Student: The target is a bacterial zinc-dependent metalloprotease of the archaemetzincin family, with this sequence: MKELSLVHFDLPDSRELLPWLGLRLERAFALRVRMLPDVCDAKACYVEARRQYDARKVLANLAEHATTDFVLGVTGSDLFMPVFTFVLGEAYLGGRAAVISTFRLDDQRYGLARNPELLATRLLKEAVHELGHCHGLVHCHDSKCVMYAAGGVEEVDLKSAELCFACRNRLPK

The starting design is a 63-residue minibinder: MSEEEINKIVKESVEIVRESYMLDQLVRKTRFAVDLGKKNPEKAKKKEAEFKIYERVLKKLEQ

Here is the predicted structure of the unmutated complex.
Amino acid sequence: MKELSLVHFDLPDSRELLPWLGLRLERAFALRVRMLPDVCDAKACYVEARRQYDARKVLANLAEHATTDFVLGVTGSDLFMPVFTFVLGEAYLGGRAAVISTFRLDDQRYGLARNPELLATRLLKEAVHELGHCHGLVHCHDSKCVMYAAGGVEEVDLKSAELCFACRNRLPK
Amino acid sequence: MSEEEINKIVKESVEIVRESYMLDQLVRKTRFAVDLGKKNPEKAKKKEAEFKIYERVLKKLEQ
């Protein structure tokens, strides 16, 4: 059984969210999840002028320090990639590192009341999406599939947390 | 966003992507974004600067 390290940085109030997420990822990918202390020092990956972490640098850091088959970093801070003004998450395709952010998934940033259950649901969708990339899955054109490329929170809300039949069949045996 | 800002982002993005371990992945992601904008003109109009960046980066990477 393959193992996934679940780490976090700049994520306040992670005590309930991360165990909840880890349990669901174990089921989604038949993984054993290891919950690590906050050991990810991502300071060098932060770009002050953008107020964002460079996801490419975060992925490299996670991959360099990972001792498990996969590693997923979770942050409350915003992320970007080259070309893109922000991303909800990023992963190495067929690699072992992924990172996701709650920053643009949190209703409070849009002036709405706290909704921790919706935030958790959104984060799960993004986590499954990025770990799907780690398992070699590319983007799906079915907008209800978790592998659909959601450009923002509204599209995340419209898709499922589940792989469609086609994408599930593409997972490595 | 001004044309100067767009061109700066395009130049920086192309330089980083060409040297990136993730080159193929970033090219695919950019192409998907360009195609999505073509299929959804209202979305592309609302995010005009972003789709200009996507298109210009893709064009330079394919040279």
């Amino acid at each position: 059984m393959k193992e996934l390290s679940l780490v976090h940085f700049d994520l306040p109030d992670s005590r309930e969210l991360l165990p909840w997420l880890g349990l669901r990822l174990e089921r989604a990918f038949a993984l054993r999840v290891r919950m690590l202390p906050d050991v990810c020092d991502a300071k060098a990956c932060y770009v002050e002028a953008r107020r964002q972490y460079d996801a490419r640098k975060v992925l490299a850091n996670l991959a360099e320090h990972a001792t498990t088959d996969f590693v997923l970093g979770v942050t409350g801070s915003d992320l970007f990639m080259p070309v893109f003004t922000f991303v909800l998450g990023e992963a190495y395709l067929g690699g072992r590192a992924a990172v996701i952010s709650t920053f643009r998934l949190d209703d409070q940033r849009y002036g709405l009341a706290r909704n921790p259950e919706l935030l958790a649901t959104r984060l799960l969708k993004e986590a499954v999406h990025e770990l799907g990339h780690c398992h070699g899955l590319v983007h799906c054109h079915d907008s209800k599939c978790v592998m659909y490329a959601a450009g923002g929170v509204e599209e995340v809300d419209l898709k499922s947390a589940e792989l469609c039949f086609a994408c599930r069949n593409r997972l490595p045996k | 966003m001004s044309e100067e800002e767009i061109n700066k982002i395009v130049k920086e993005s192309v330089e980083i992507v060409r040297e990136s371990y993730m080159l193929d992945q970033l090219v695919r992601k950019t192409r998907f974004a360009v195609d999505l904008g073509k299929k959804n003109p209202e979305k592309a109009k609302k995010k005009e600067a972003e789709f200009k960046i996507y298109e210009r980066v893709l064009k330079k990477l394919e040279q």

How does it sit?

Tutor: Every structure and binding outcome here comes from a computer prediction, not a measurement. The binder's first helix meets target Pro82 and Val83 through Ser13, and Pro82 and Arg56 through Ile16. In the following loop, Tyr21 and Met22 rest against target Tyr92. The second helix sets Gln25 beside target residues 90 to 93, Leu26 on Met81, Lys29 by Phe84 and Glu90, and Phe32 on His141 and Ala149. Lys43 in the third helix pairs with target Glu155, and the fourth helix covers target Val83.

Student: The first step is Ile16→Glu. What happens?

Tutor: It is predicted to be tolerated, with no real gain, so the start remains the working design. Glutamate keeps the contact with target Pro82 but loses Arg56, forming no salt bridge despite the opposite charges. Binder Ile53 and Val57 also lose touch with target Val83, apparently at little cost.

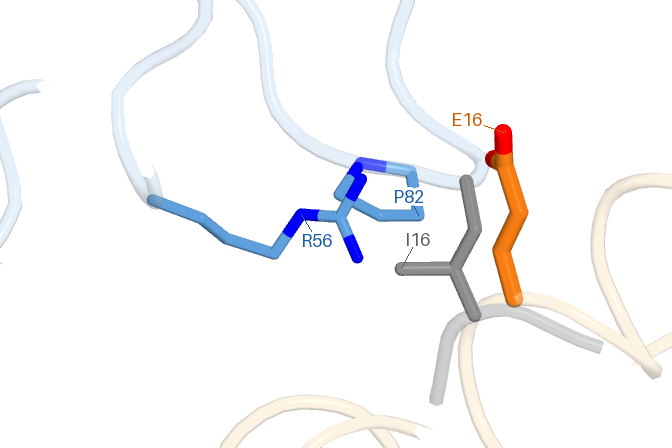
Ile16→Glu beside target Arg56 and Pro82, with the old side chain gray, the new one orange and target residues blue. In every panel, a dashed line is a polar contact in that particular model; only those that persist from model to model count as bonds in the text.

Student: And Gln25→Ile, in the second helix?

Tutor: Predicted affinity falls. Glutamine hydrogen-bonds to target Glu90 and to the backbone of Ala91 and Leu93. An isoleucine side chain can make none of those bonds, which probably explains the loss, though the variant cannot be placed reliably.

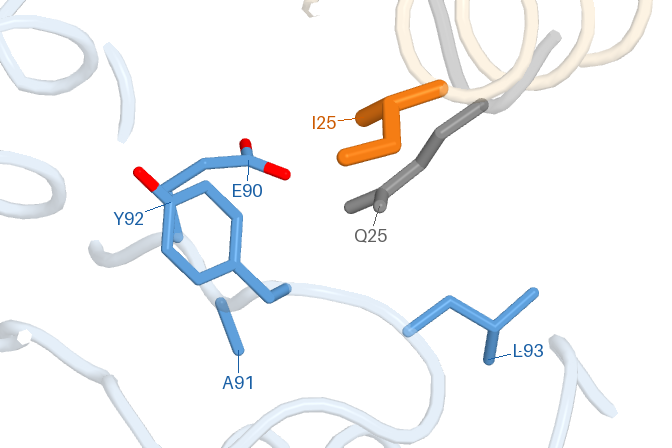
Gln25→Ile laid onto the earlier design's pose, with target Glu90, Ala91, Tyr92 and Leu93.

Student: What about reversing a charge with Lys29→Glu?

Tutor: That variant is less likely to bind, by the model. Lysine lies against target Phe84 and forms a salt bridge with Glu90. The new pose is uncertain, but putting one carboxylate next to another would plausibly turn attraction into repulsion.

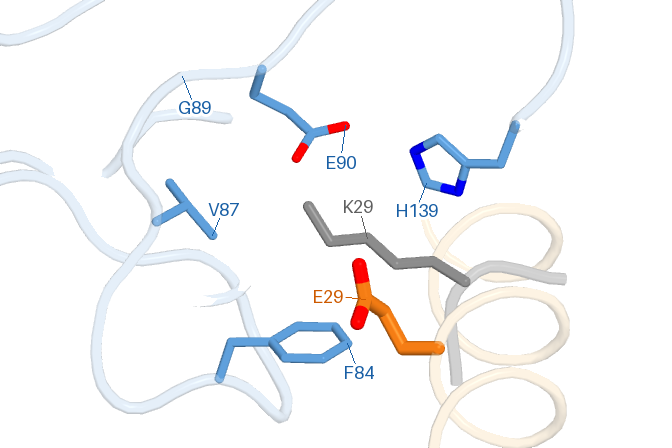
Lys29→Glu laid onto the earlier design's pose, with target Phe84, Val87, Gly89, Glu90 and His139.

Student: How does Leu26→Asp fare?

Tutor: It is expected to reduce affinity, and no dependable arrangement emerges. Leucine makes a hydrophobic contact with target Met81. Aspartate is short and charged, and likely pays to shed water there without gaining a polar partner.

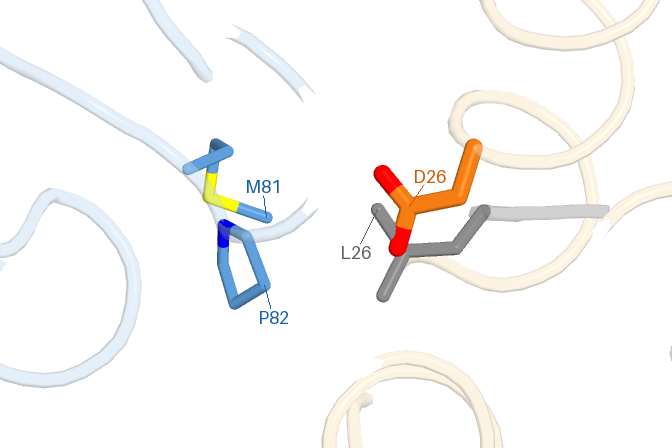
Leu26→Asp near target Met81 and Pro82.

Student: Back in the first helix, what does Ile16→Val do?

Tutor: Predicted affinity hardly moves, and the working design stays the same. Valine, one carbon smaller, still reaches target Pro82 but not Arg56, while binder Gln25 picks up a contact with target Tyr92. As with glutamate, the Arg56 contact seems dispensable.

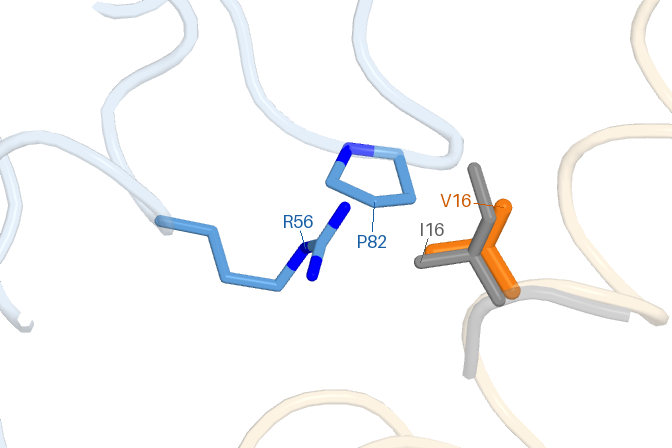
Ile16→Val with target Arg56 and Pro82.

Student: And Leu26→Ile?

Tutor: This one is superior by the score and becomes the working design. Both isomers touch target Met81, preserving the hydrophobic character that aspartate lacked. Elsewhere, binder Met22 gains target Arg56 and binder Ile53 loses Val83. The different branching may settle the helix better, but the contacts give no clear explanation.

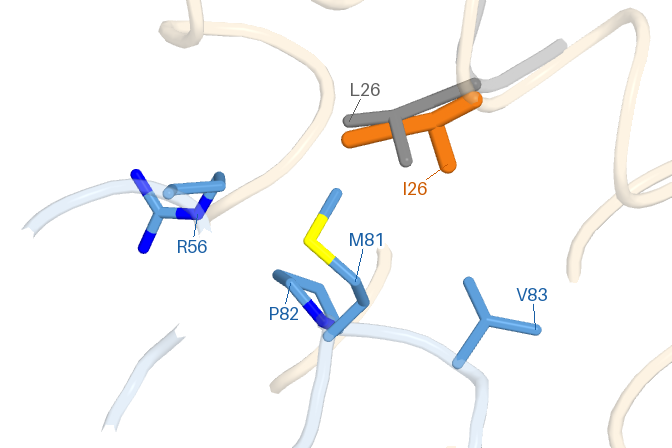
Leu26→Ile among target Arg56, Met81, Pro82 and Val83.

Student: On that design, what comes of Gln25→Glu?

Tutor: The substitution is predicted to be damaging, and it leaves the pose in doubt. Glutamate has nearly glutamine's shape, but cannot donate hydrogen bonds as the amide does, and it would bring negative charge close to target Glu90. Shape alone appears insufficient here.

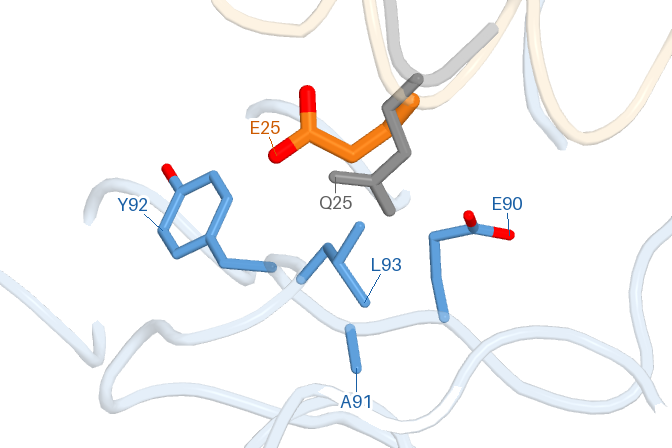
Gln25→Glu beside target Glu90, Ala91, Tyr92 and Leu93.

Student: What about Gln25→Pro?

Tutor: Predicted affinity drops sharply, with no trustworthy placement. Proline gives up glutamine's hydrogen bonds and probably its contacts with target Tyr92 and Leu93. It also lacks a backbone NH and may distort the second helix, which could explain the larger penalty.

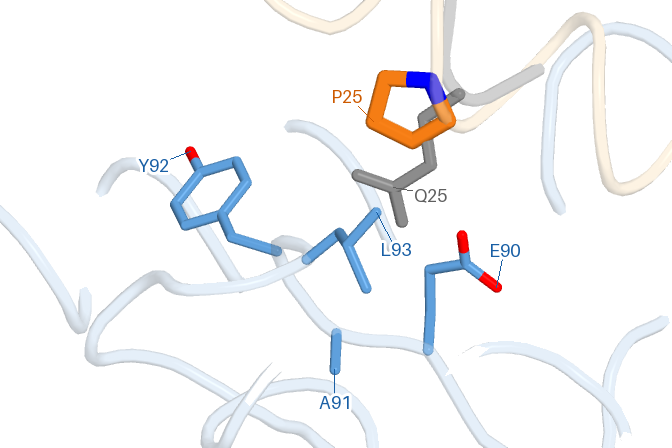
Gln25→Pro with target Glu90, Ala91, Tyr92 and Leu93.

Student: Next is Ser13→Tyr, in the first helix.

Tutor: By the model, it is far less likely to bind. Serine sits close against target Val83 and hydrogen-bonds to its backbone. Tyrosine also has a hydroxyl, but at the far end of a bulky ring. I infer crowding and a lost bond, since the variant's own pose is unreliable.

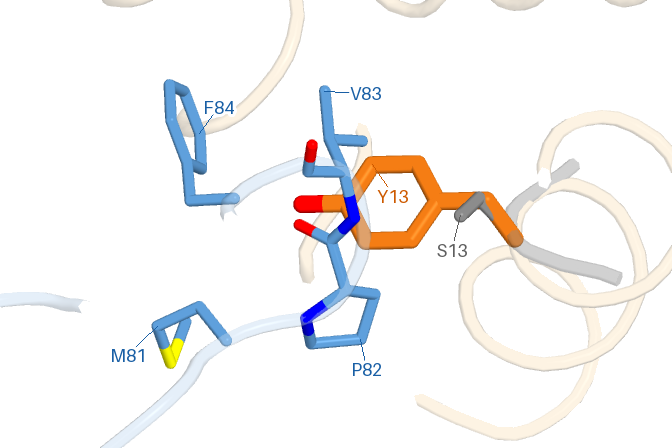
Ser13→Tyr laid onto the earlier design's pose, with target Met81, Pro82, Val83 and Phe84.

Student: And Ala33→Phe, farther along the second helix?

Tutor: It is expected to enhance affinity greatly, and it is carried forward. Alanine only grazes target Phe84, whereas the ring lies against Phe84, Ala149 and Gly151, apparently filling unused space. Its neighbors engage too: binder Arg28 reaches target Val138, Lys29 reaches His139, and Phe32 reaches Tyr148.

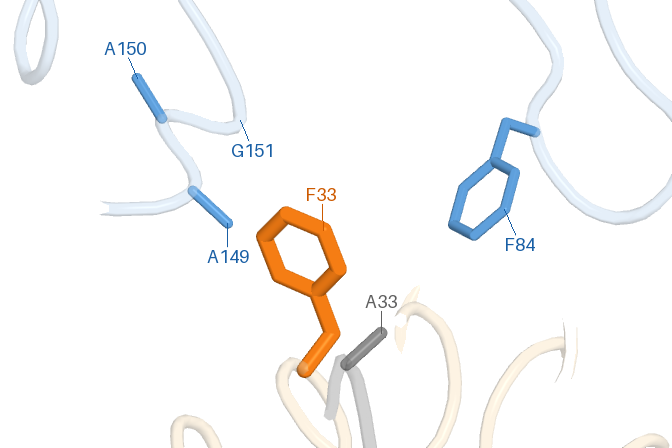
Ala33→Phe among target Phe84, Ala149, Ala150 and Gly151.

Student: One helical turn on, what does Leu36→Phe do?

Tutor: Predicted affinity rises, so this joins the working design. Leucine scarcely reaches target Tyr148, while phenylalanine rests against it, plausibly because a broad ring offers more surface. Binder Phe33 adds a contact with target Ala150, although binder Arg28 slips away from Val138.

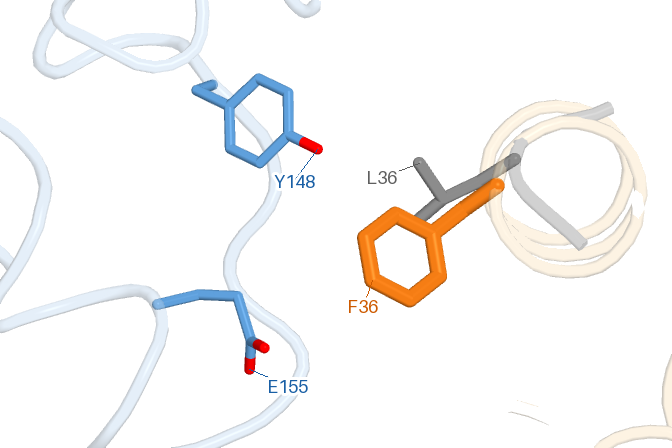
Leu36→Phe with target Tyr148 and Glu155.

Student: How about Ile16→Leu?

Tutor: It is far inferior by the score. Both side chains touch target Pro82, so the contacts do not account for the drop. Glutamate and valine were tolerated here, but in an earlier design, so either leucine's particular shape or the altered surroundings could be responsible.

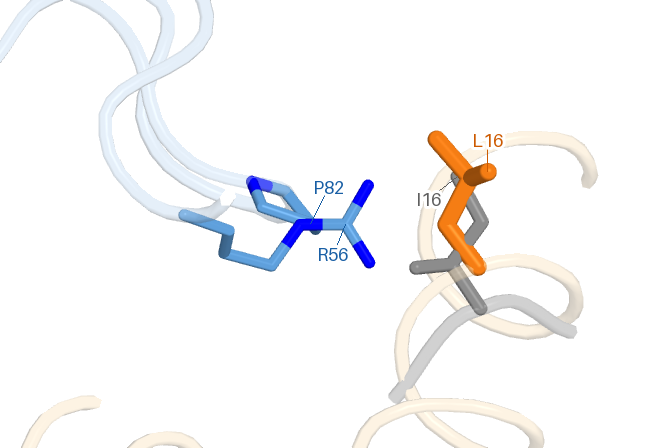
Ile16→Leu near target Arg56 and Pro82.

Student: What happens with the reversal, Phe33→Ala?

Tutor: That is predicted to be severely damaging, so phenylalanine stays. Alanine loses target Ala149, Ala150 and Gly151 and only brushes Phe84, while binder Val17 loses target Pro82. Even with Phe36 present, the ring at position 33 appears to be a major anchor.

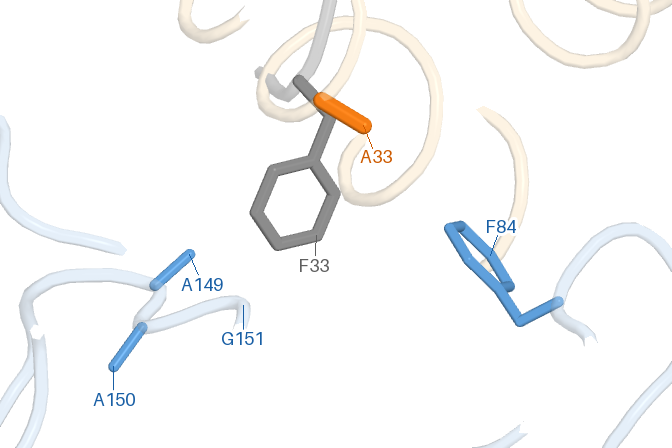
Phe33→Ala with target Phe84, Ala149, Ala150 and Gly151.

Student: And Glu50→Gln, in the fourth helix?

Tutor: Predicted affinity is essentially unchanged, and it is not kept. Glutamate is barely within reach of target Thr85, while glutamine hydrogen-bonds to that residue and to the backbone of Val83. Such bonds may merely replace ones made with water, so extra contacts need not mean a gain.

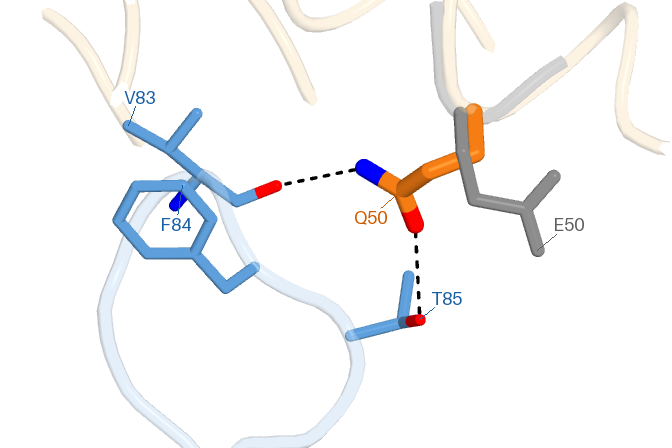
Glu50→Gln beside target Val83, Phe84 and Thr85.

Student: In the loop, what does Tyr21→Trp bring?

Tutor: It is expected to reduce affinity substantially. Tyrosine touches target Tyr92 and, in this design, hydrogen-bonds to it. Tryptophan keeps the contact without the bond, while binder Gln25 regains a hydrogen bond to target Glu90. Those shifts hardly explain so large a loss, but the bigger ring may fit awkwardly.

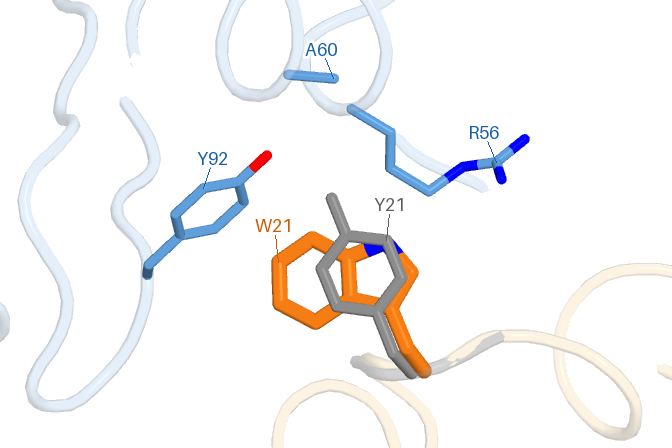
Tyr21→Trp with target Arg56, Ala60 and Tyr92.

Student: What about Arg28→Glu, in the second helix?

Tutor: The substitution is predicted to be advantageous, and the working design takes it on. Arginine only skims target Val138. Glutamate lies against His139 and hydrogen-bonds to both its side chain and its backbone. A carboxylate is a good acceptor, and here it seems to find well-placed donors.

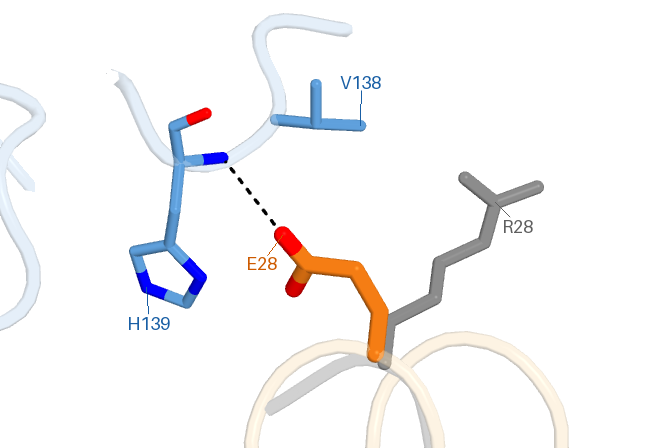
Arg28→Glu beside target Val138 and His139.

Student: And Tyr21→Gly?

Tutor: It is about as likely to bind, by the model, so tyrosine remains. Glycine makes no lasting contact with the target, giving up Tyr92, and binder Met22 loses target Leu59. The tyrosine thus seems dispensable, suggesting that tryptophan's trouble comes from added bulk more than from the missing hydrogen bond.

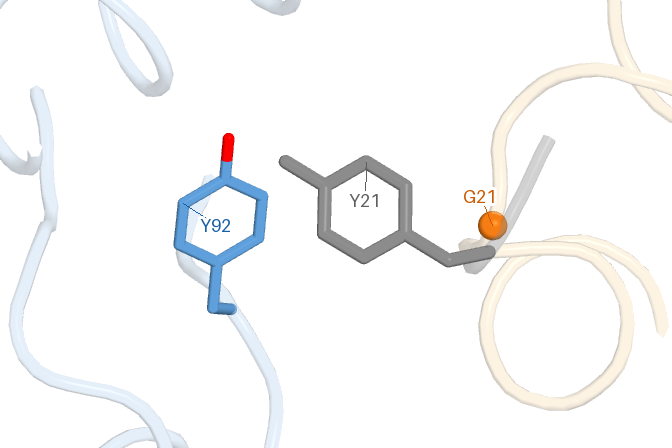
Tyr21→Gly with target Tyr92.

Student: Which design is best overall?

Tutor: The one combining Leu26→Ile, Ala33→Phe, Leu36→Phe and Arg28→Glu, all in the second helix. It is far superior to the start by the score, and its interface is predicted with confidence. Its sequence is: MSEEEINKIVKESVEIVRESYMLDQIVEKTRFFVDFGKKNPEKAKKKEAEFKIYERVLKKLEQ

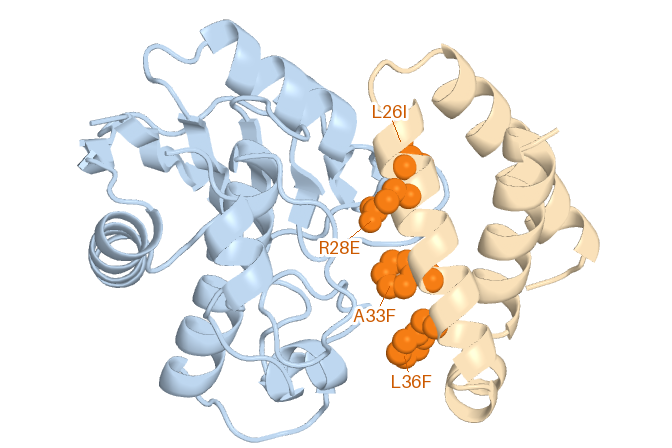
The whole final complex, with the target pale blue, the binder pale orange and the side chains that differ from the start as orange spheres.

Student: So what does this target want from a binder?

Tutor: The predictions favor a second helix that combines hydrophobic packing with well-matched polar groups. Binder position 33 benefits most from a phenylalanine, against target Phe84 and residues 149 to 151. Another helps at 36, where it first meets target Tyr148 and lies against Glu155 in the final design. Position 26 favors a hydrophobic side chain on target Met81, preferably isoleucine.

Among the binder's polar residues, the predictions favor glutamine at 25 for the backbone of target Ala91 and Leu93, lysine at 29 for Glu90, glutamate at 28 for His139, and a small serine at 13 for the backbone of Val83. Binder Met22, Phe32, Lys43 and the fourth helix's cover over target Val83 also contribute contacts, but their importance is untested.

The predictions disfavor acidic residues at binder positions 25, 26 and 29, isoleucine or proline at 25, and alanine at 33. They also argue against tyrosine at 13, leucine at 16 and tryptophan at 21. Added bulk seems to pay where the second helix has space to fill, and to cost where the fit is already close.